# A nanobody at the surface of an excisionase

The starting design is a 118-residue nanobody modelled against an excisionase from Erysipelotrichaceae, with all three CDR loops touching the target.

Target sequence: MNTYYQDSLMEQKGGKKGTAKDLSHQIDYLIAALKGDDFVPLWQKSNLTLEEAAIYSGIGRNKLRMISDDENCKFVLWVGSKRLIKRKQFDEYIAKQYSI

Starting nanobody: QVQLVQSGGGLVQAGGSLRLSCAASVRGSRPSDMGWYRQAPGKQRELVADIELGGSTYYADSGKGRFTISRDNAKNTVYLQMNRLKPEDTAVYYCHALVVTRDVDDAWGQGTQVTVSS

Co-folded model of the target and the binder:
Amino acid sequence: MNTYYQDSLMEQKGGKKGTAKDLSHQIDYLIAALKGDDFVPLWQKSNLTLEEAAIYSGIGRNKLRMISDDENCKFVLWVGSKRLIKRKQFDEYIAKQYSI
Amino acid sequence: QVQLVQSGGGLVQAGGSLRLSCAASVRGSRPSDMGWYRQAPGKQRELVADIELGGSTYYADSGKGRFTISRDNAKNTVYLQMNRLKPEDTAVYYCHALVVTRDVDDAWGQGTQVTVSS
């Protein structure tokens, strides 16, 4: 009874829309990633999934999707319909930005 | 290298339900993103649903509200629950997995026919 009520209040009072849900998914990502035998720290990967790039950069998935949808984007790599973020090019892009 | 084995599918009447499964066979690696695509005759393969390692989902409009993707990371298996099926859902359904470590690799399942009759 109280858990249901508390969860609803936390979502309303969290201040940042989707923050509690995003943190839950990031925790689940870490648990799954660290259980693998071949875990690689994100800063050592040449290509990041959208989820990984969000964790790595602190930029939300929707914002990353928007900027990587630009036809002139130099840091996106498409594998079929799935996007990957080329980490080095992404870092270079962000370093030159005043706002995104 | 990643191998994907699909199960499920078949013939169902309109309004019915089917559940597709796809298990990834990996050595030491785990799939990052897993998803379902479909291809009807004469059409391009299109995304149906995707699920990230952390559980975030995305649904194409064609199945939104009717289809549910889920994954079991312990089994490296992804599922697609398809409810209220329509004849326009008839297609070959393909599982896809993306493995991103120091390298990028991906794999496709063998395809499963789904046929929805009137």

CDR1 meets the target's acidic D37 and D38, and CDR2 lies against helices bearing target Y29 and E51. CDR3 covers target V40, V79 and L84, while several binder residues surround target K82. Numbering is sequential along each chain, and residues not marked as the target's belong to the binder.

Every structure and outcome here is computed, and none is a laboratory measurement. Each step mutates the parent, the best design so far, which is replaced only when a variant improves on it.

## CDR1 and CDR2 beside the target's helices

Problem 1. D33 packs against target K82 near target E51, and L53 against target Y29, A32 and A33. What is the effect of D33E/L53A on binding?

Solution. Negative, in the prediction. The pose shifts: E33 forms a salt bridge with target K82, while A53 meets target Y4 instead. Alanine may be too small to hold the helical patch.

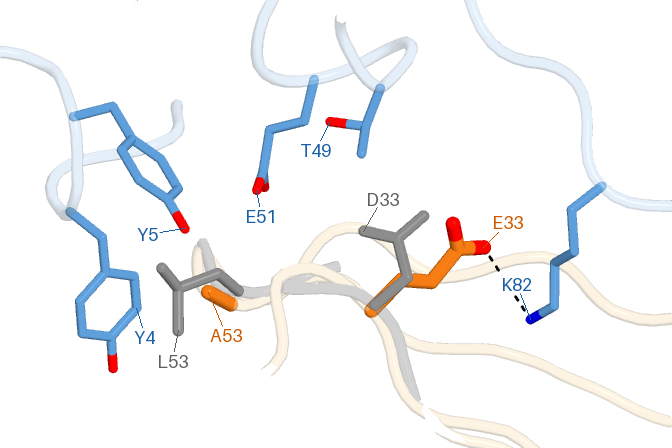
D33E/L53A near target Y4, E51 and K82, with the parent laid onto the new pose (old side chains gray, new ones orange, target residues blue). In every panel, a dashed line is a polar contact in that particular model; the text counts only contacts that most of the models share.

Problem 2. S29 hydrogen-bonds to target D38, D33 touches target K82, and E52 pairs with target R61. How does binding shift, if at all, with S29T/D33S/E52Y?

Solution. Predicted binding shifts far downward. No reliable pose emerges, so contacts cannot identify the cause.

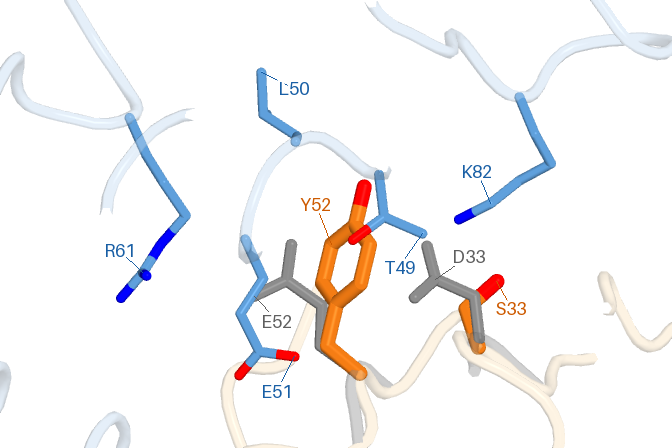
D33S/E52Y laid onto the parent's pose, near target E51, R61 and K82.

Problem 3. S29, R30 and R102 hydrogen-bond to target D38, the A32 backbone and Q44, respectively. Does the nanobody bind better with S29T/R30Y/R102L?

Solution. Yes, it is predicted to, and this becomes the parent. Y30 rests on target A32 and K35, L102 keeps arginine's contact with target V40, and T29 only grazes the acidic loop. Nonpolar packing may outweigh the lost hydrogen bonds.

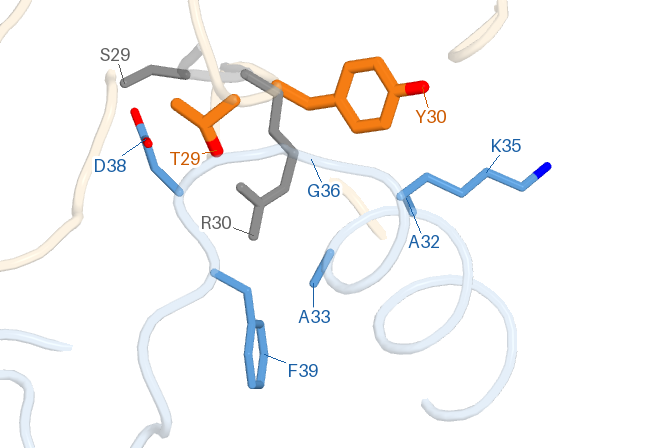
S29T/R30Y near target A32, K35 and D38.

Problem 4. G28 bonds backbone to backbone with target D37 and D38, and D50 forms a salt bridge with target K82. How is binding affected by G28R/D50L?

Solution. Very negatively, as modelled, with no dependable pose. Arginine may restrict a backbone shape that glycine allows, or leucine may be a poor neighbor for the charged lysine.

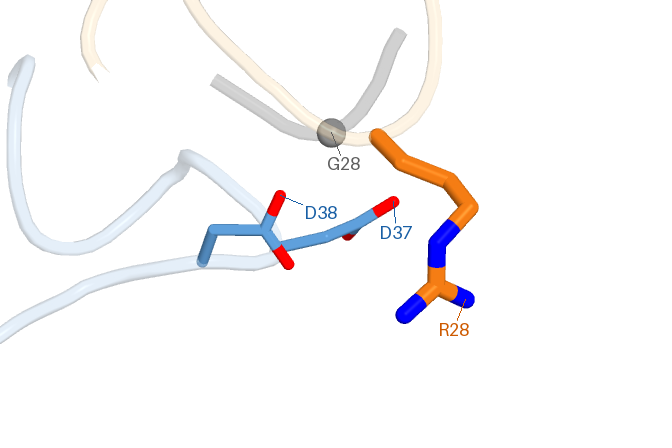
G28R laid onto the parent's pose, near target D37 and D38.

Problem 5. D50 pairs with target K82, and the G54 backbone bonds to target H25 and E51. Is D50N/G54R a downgrade from the parent?

Solution. Yes, a large predicted downgrade, without a convincing pose. Arginine may crowd a close backbone approach, though losing D50's charge could also matter.

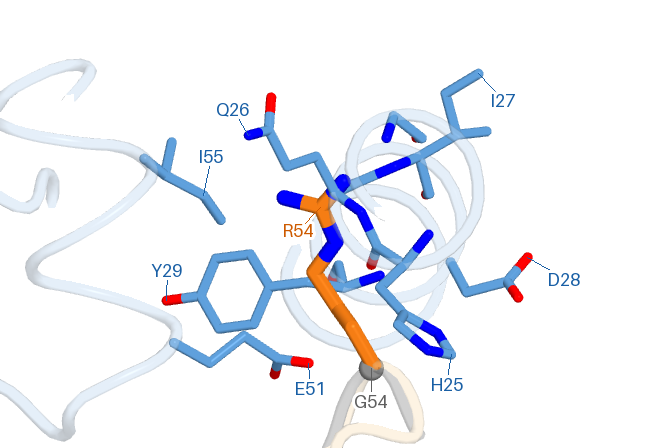
G54R laid onto the parent's pose, near target H25, D28, Y29 and E51.

## CDR2, CDR3 and their neighbors

Problem 6. E52 bonds to target T49 and R61 beside target E51, and V100 nestles against target K45, N47 and L84. What is the effect of E52K/V100Q?

Solution. Strongly negative in the model, which settles on no pose. Lysine might repel target R61, and polar glutamine might fit valine's niche poorly.

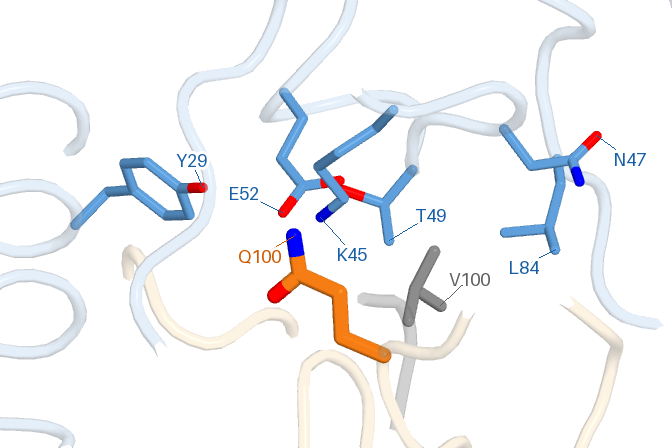
V100Q laid onto the parent's pose, near target K45, N47 and L84.

Problem 7. S32 brushes target T49 and E52, and G54 bonds to target H25 and E51. How does binding shift with S32K/G54S?

Solution. It is predicted to fall sharply. The placement is too uncertain to show which mutation is responsible.

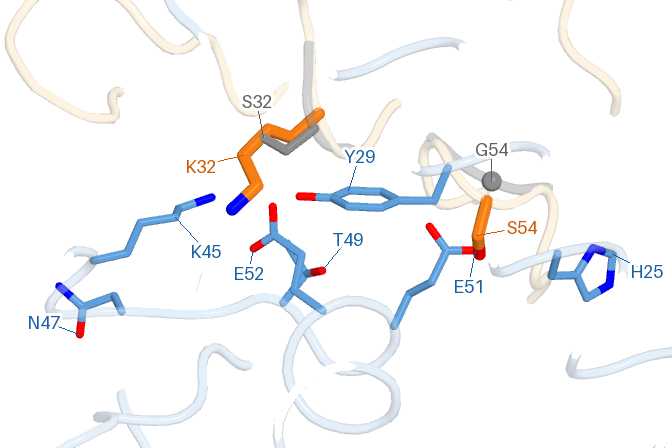
S32K/G54S laid onto the parent's pose, near target H25, T49, E51 and E52.

Problem 8. L53 covers target Y29, A32 and A33, G55 skims target H25 and E51, and L102 touches target V40. Is binding better with L53V/G55W/L102V?

Solution. No, it is computed to be much worse. W55 reaches target D28 and V102 retains target V40, but V53 loses target A33. Valine's shorter reach or tryptophan's bulk could be the cost.

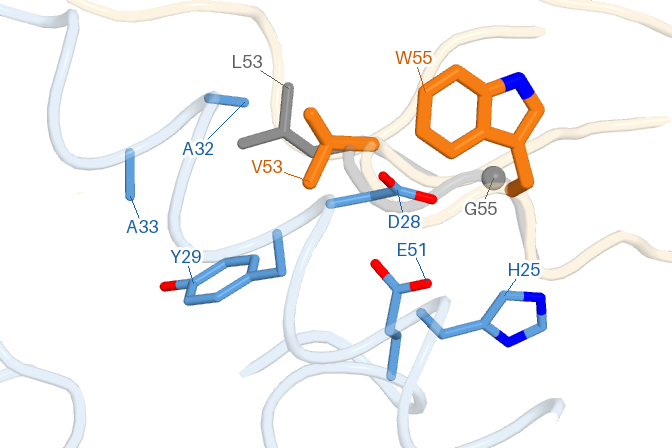
L53V/G55W near target D28, Y29, A32 and A33.

Problem 9. T101 lightly touches target D38, V40 and K45, and V104 sits against target N47 and L84. How is binding affected by T101I/V104T?

Solution. Predicted binding suffers badly, and no trustworthy pose remains. A hydroxyl beside target L84 may be unwelcome, but isoleucine could equally disturb the loop.

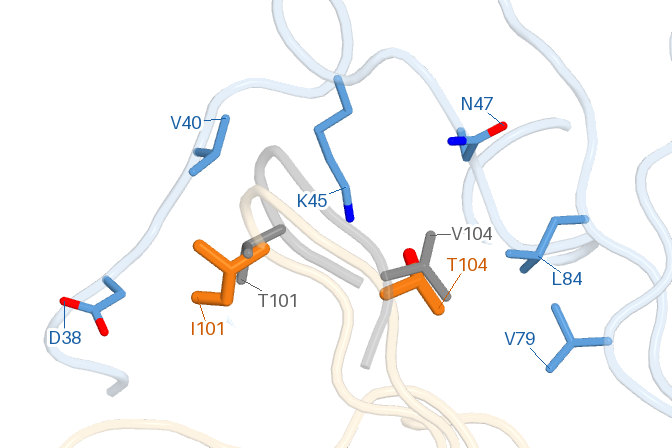
T101I/V104T laid onto the parent's pose, near target V40, N47 and L84.

Problem 10. G55 hardly contacts target H25 and E51, and Y58 leans on target R65. Should G55R/Y58W count as a downgrade?

Solution. No, it is a predicted upgrade, and both mutations carry forward. R55 forms a salt bridge with target D28, while W58 only grazes target R65. The new charge pair plausibly helps, even as D50 loses its bridge to target K82.

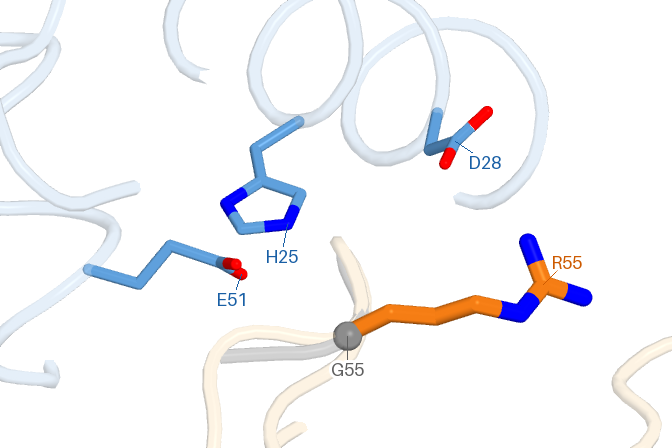
G55R near target H25, D28 and E51.

Problem 11. L53 covers target Y29, A32 and A33, and D106 just reaches target V79. What is the effect of L53Y/D106E?

Solution. Negative, as computed. E106 packs against target V79, but Y53 misses target A33, and Y30 loses target A32 and K35. The larger ring may displace its neighbor.

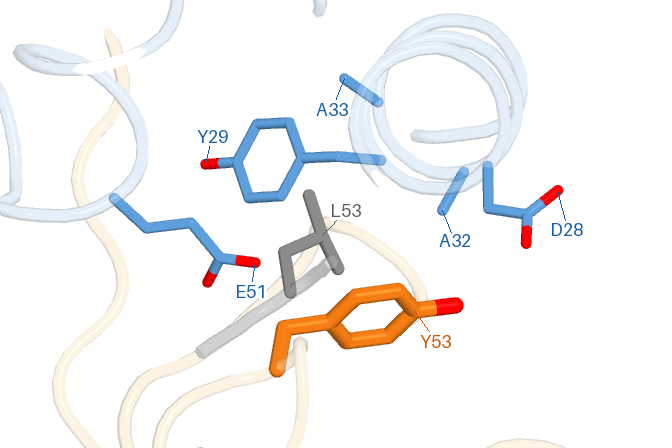
L53Y near target Y29, A32 and A33.

## Around the target's D38, T49 and E51

Problem 12. S32 skims target T49 and E52, and L53 holds its helical patch. Which way, if any, does binding move with S32D/L53Y?

Solution. Far downward, in the prediction. D32 touches target T49 but lies near the like-charged target E52, and Y53 now meets target D28 and A32. Repulsion probably compounds a poorer fit.

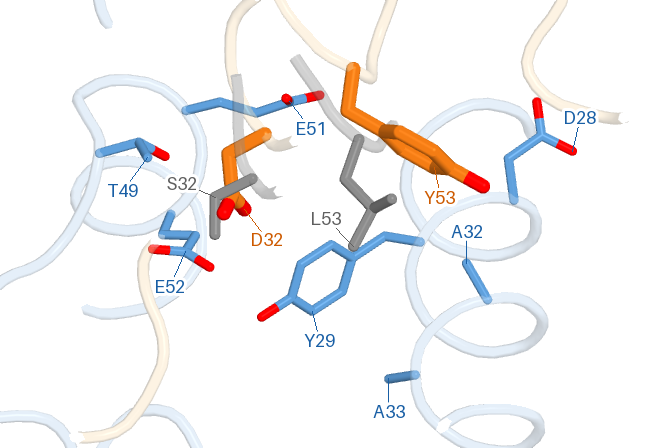
S32D/L53Y near target D28, A32, T49 and E52.

Problem 13. T29 bonds to target D38, S56 bonds to target E51, and V100 packs against target K45, N47 and L84. Does T29H/S56V/V100Q bind better?

Solution. No, predicted binding is far worse, with no credible pose. Valine lacks serine's hydrogen-bonding hydroxyl, and V100Q again accompanies a steep decline, but neither is isolated.

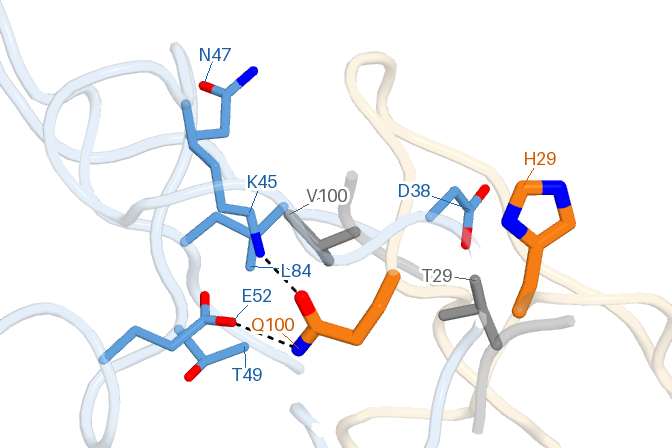
T29H/V100Q near target D38, K45, N47 and L84.

Problem 14. S32 borders target T49 and E52, L53 covers its helical patch, and D103 has no lasting contact. How is binding affected by S32D/L53Y/D103E?

Solution. Very negatively, as modelled. D32 again approaches target E52, Y53 keeps only a backbone bond to target E51, and E103 finds no steady partner. The two mutations shared with step 12 are the likely cause.

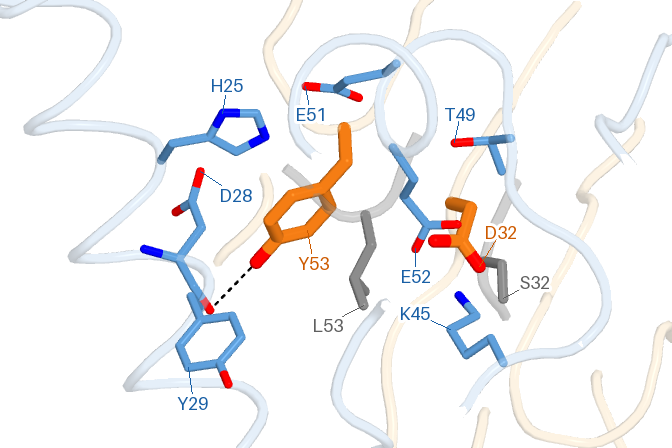
S32D/L53Y near target Y29, T49, E51 and E52.

Problem 15. T29 bonds to target D38, and E52 pairs with target R61 while lying near the acidic target E51. Is T29N/E52Y a downgrade?

Solution. No, it is a computed upgrade and the new parent. N29 packs against target D38 and bonds to its backbone, Y52 lies on target T49 and E51, and D50 regains its bridge to target K82. Relieving repulsion may outweigh losing the pairing with target R61. E52Y also appears in step 2, so its companions or the parent seem to matter.

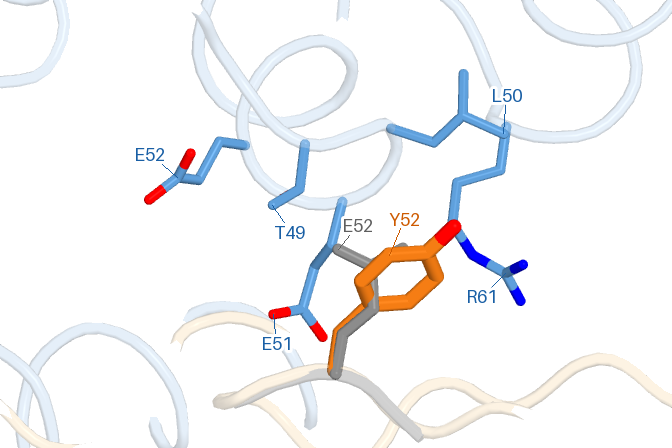
E52Y near target T49, E51 and R61.

Problem 16. G35 grazes target K82, the G54 backbone bonds to target E51, and T101 brushes target V40 and K45. What is the effect of G35S/G54N/T101I?

Solution. Strongly negative, by prediction. No reliable pose explains it, though replacing G54 and introducing I101 both echo earlier losses.

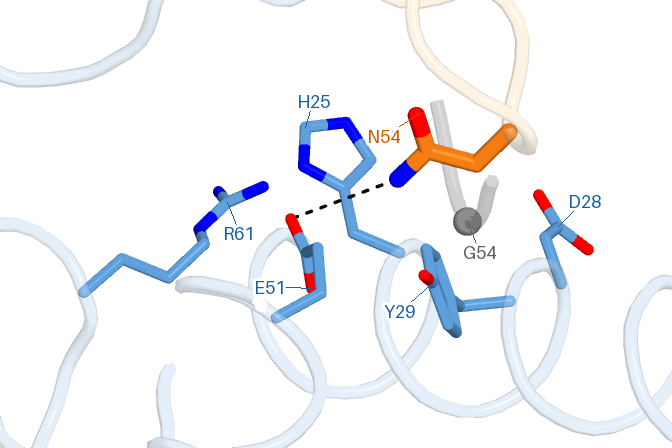
G54N laid onto the parent's pose, near target H25, Y29 and E51.

Problem 17. Y30 rests on target A32 and K35, and Y52 on target T49 and E51. How does binding shift with Y30L/Y52G?

Solution. It is expected to weaken. L30 retains only target A32, and G52 scarcely reaches target E51. Removing the rings probably sacrifices useful packing.

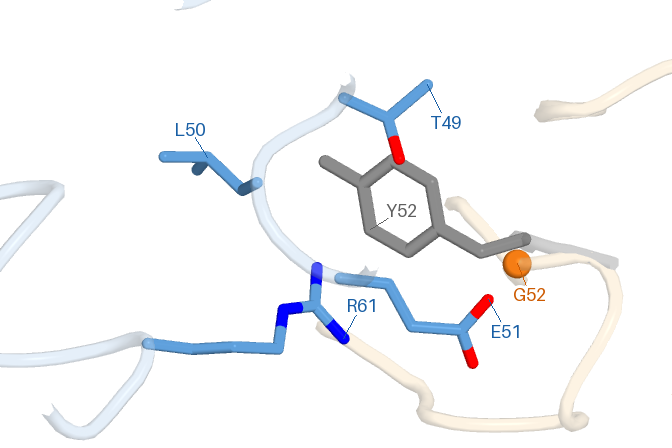
Y52G near target T49, E51 and R61.

Problem 18. G28, N29 and G54 hydrogen-bond to target D37, D38 and E51, respectively. Is binding better with G28Y/N29L/G54S?

Solution. No, it is modelled as much worse. Y28 and L29 pack against the acidic loop, and S54 contacts target D28, Y29 and E51. However, R55 loses its bridge to target D28, and S56 its bonds to target E51. Serine seems to gain contacts at its neighbors' expense.

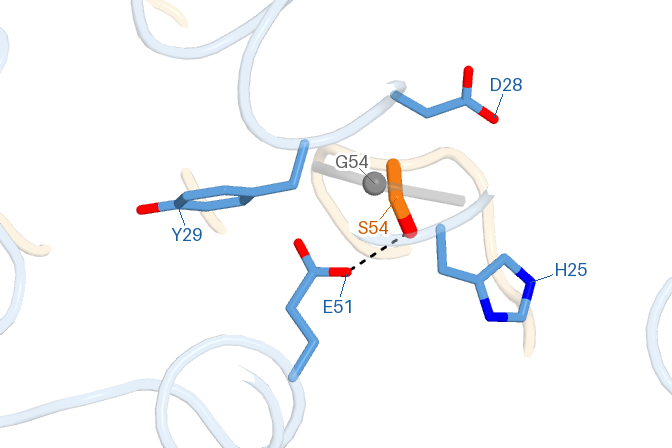
G54S near target D28, Y29 and E51.

## The whole interface

The best design comes from step 15 and carries S29N/R30Y/E52Y/G55R/Y58W/R102L. It is predicted to bind far better than the start, with a confidently modelled interface.

Final nanobody: QVQLVQSGGGLVQAGGSLRLSCAASVRGNYPSDMGWYRQAPGKQRELVADIYLGRSTWYADSGKGRFTISRDNAKNTVYLQMNRLKPEDTAVYYCHALVVTLDVDDAWGQGTQVTVSS

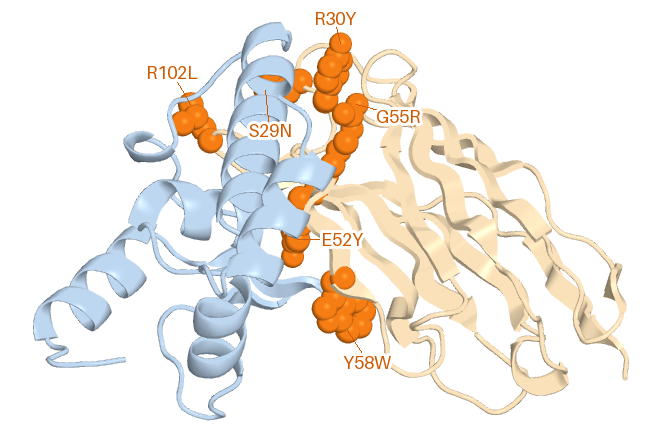
The final complex, with the target pale blue, the binder pale orange and side chains that differ from the start as orange spheres.

Because the mutations come in groups, individual preferences are inferences. On the target's helices, the predictions favor leucine at binder position 53, aromatic rings at 30 and 52, and a positive charge at 55 facing target D28. They favor keeping glycine at 54 and a small hydrogen-bonding side chain at 56, both beside target E51.

Elsewhere, the favored design meets the acidic loop with G28 and polar N29, flanks target K82 with acidic D33 and D50, and covers target V40, V79 and L84 with aliphatic L98, V100, L102 and V104. The predictions disfavor variants that resize L53, add a side chain at 54, remove the charge at 50, make 100 or 104 polar, or place an acid at 32 beside target E52.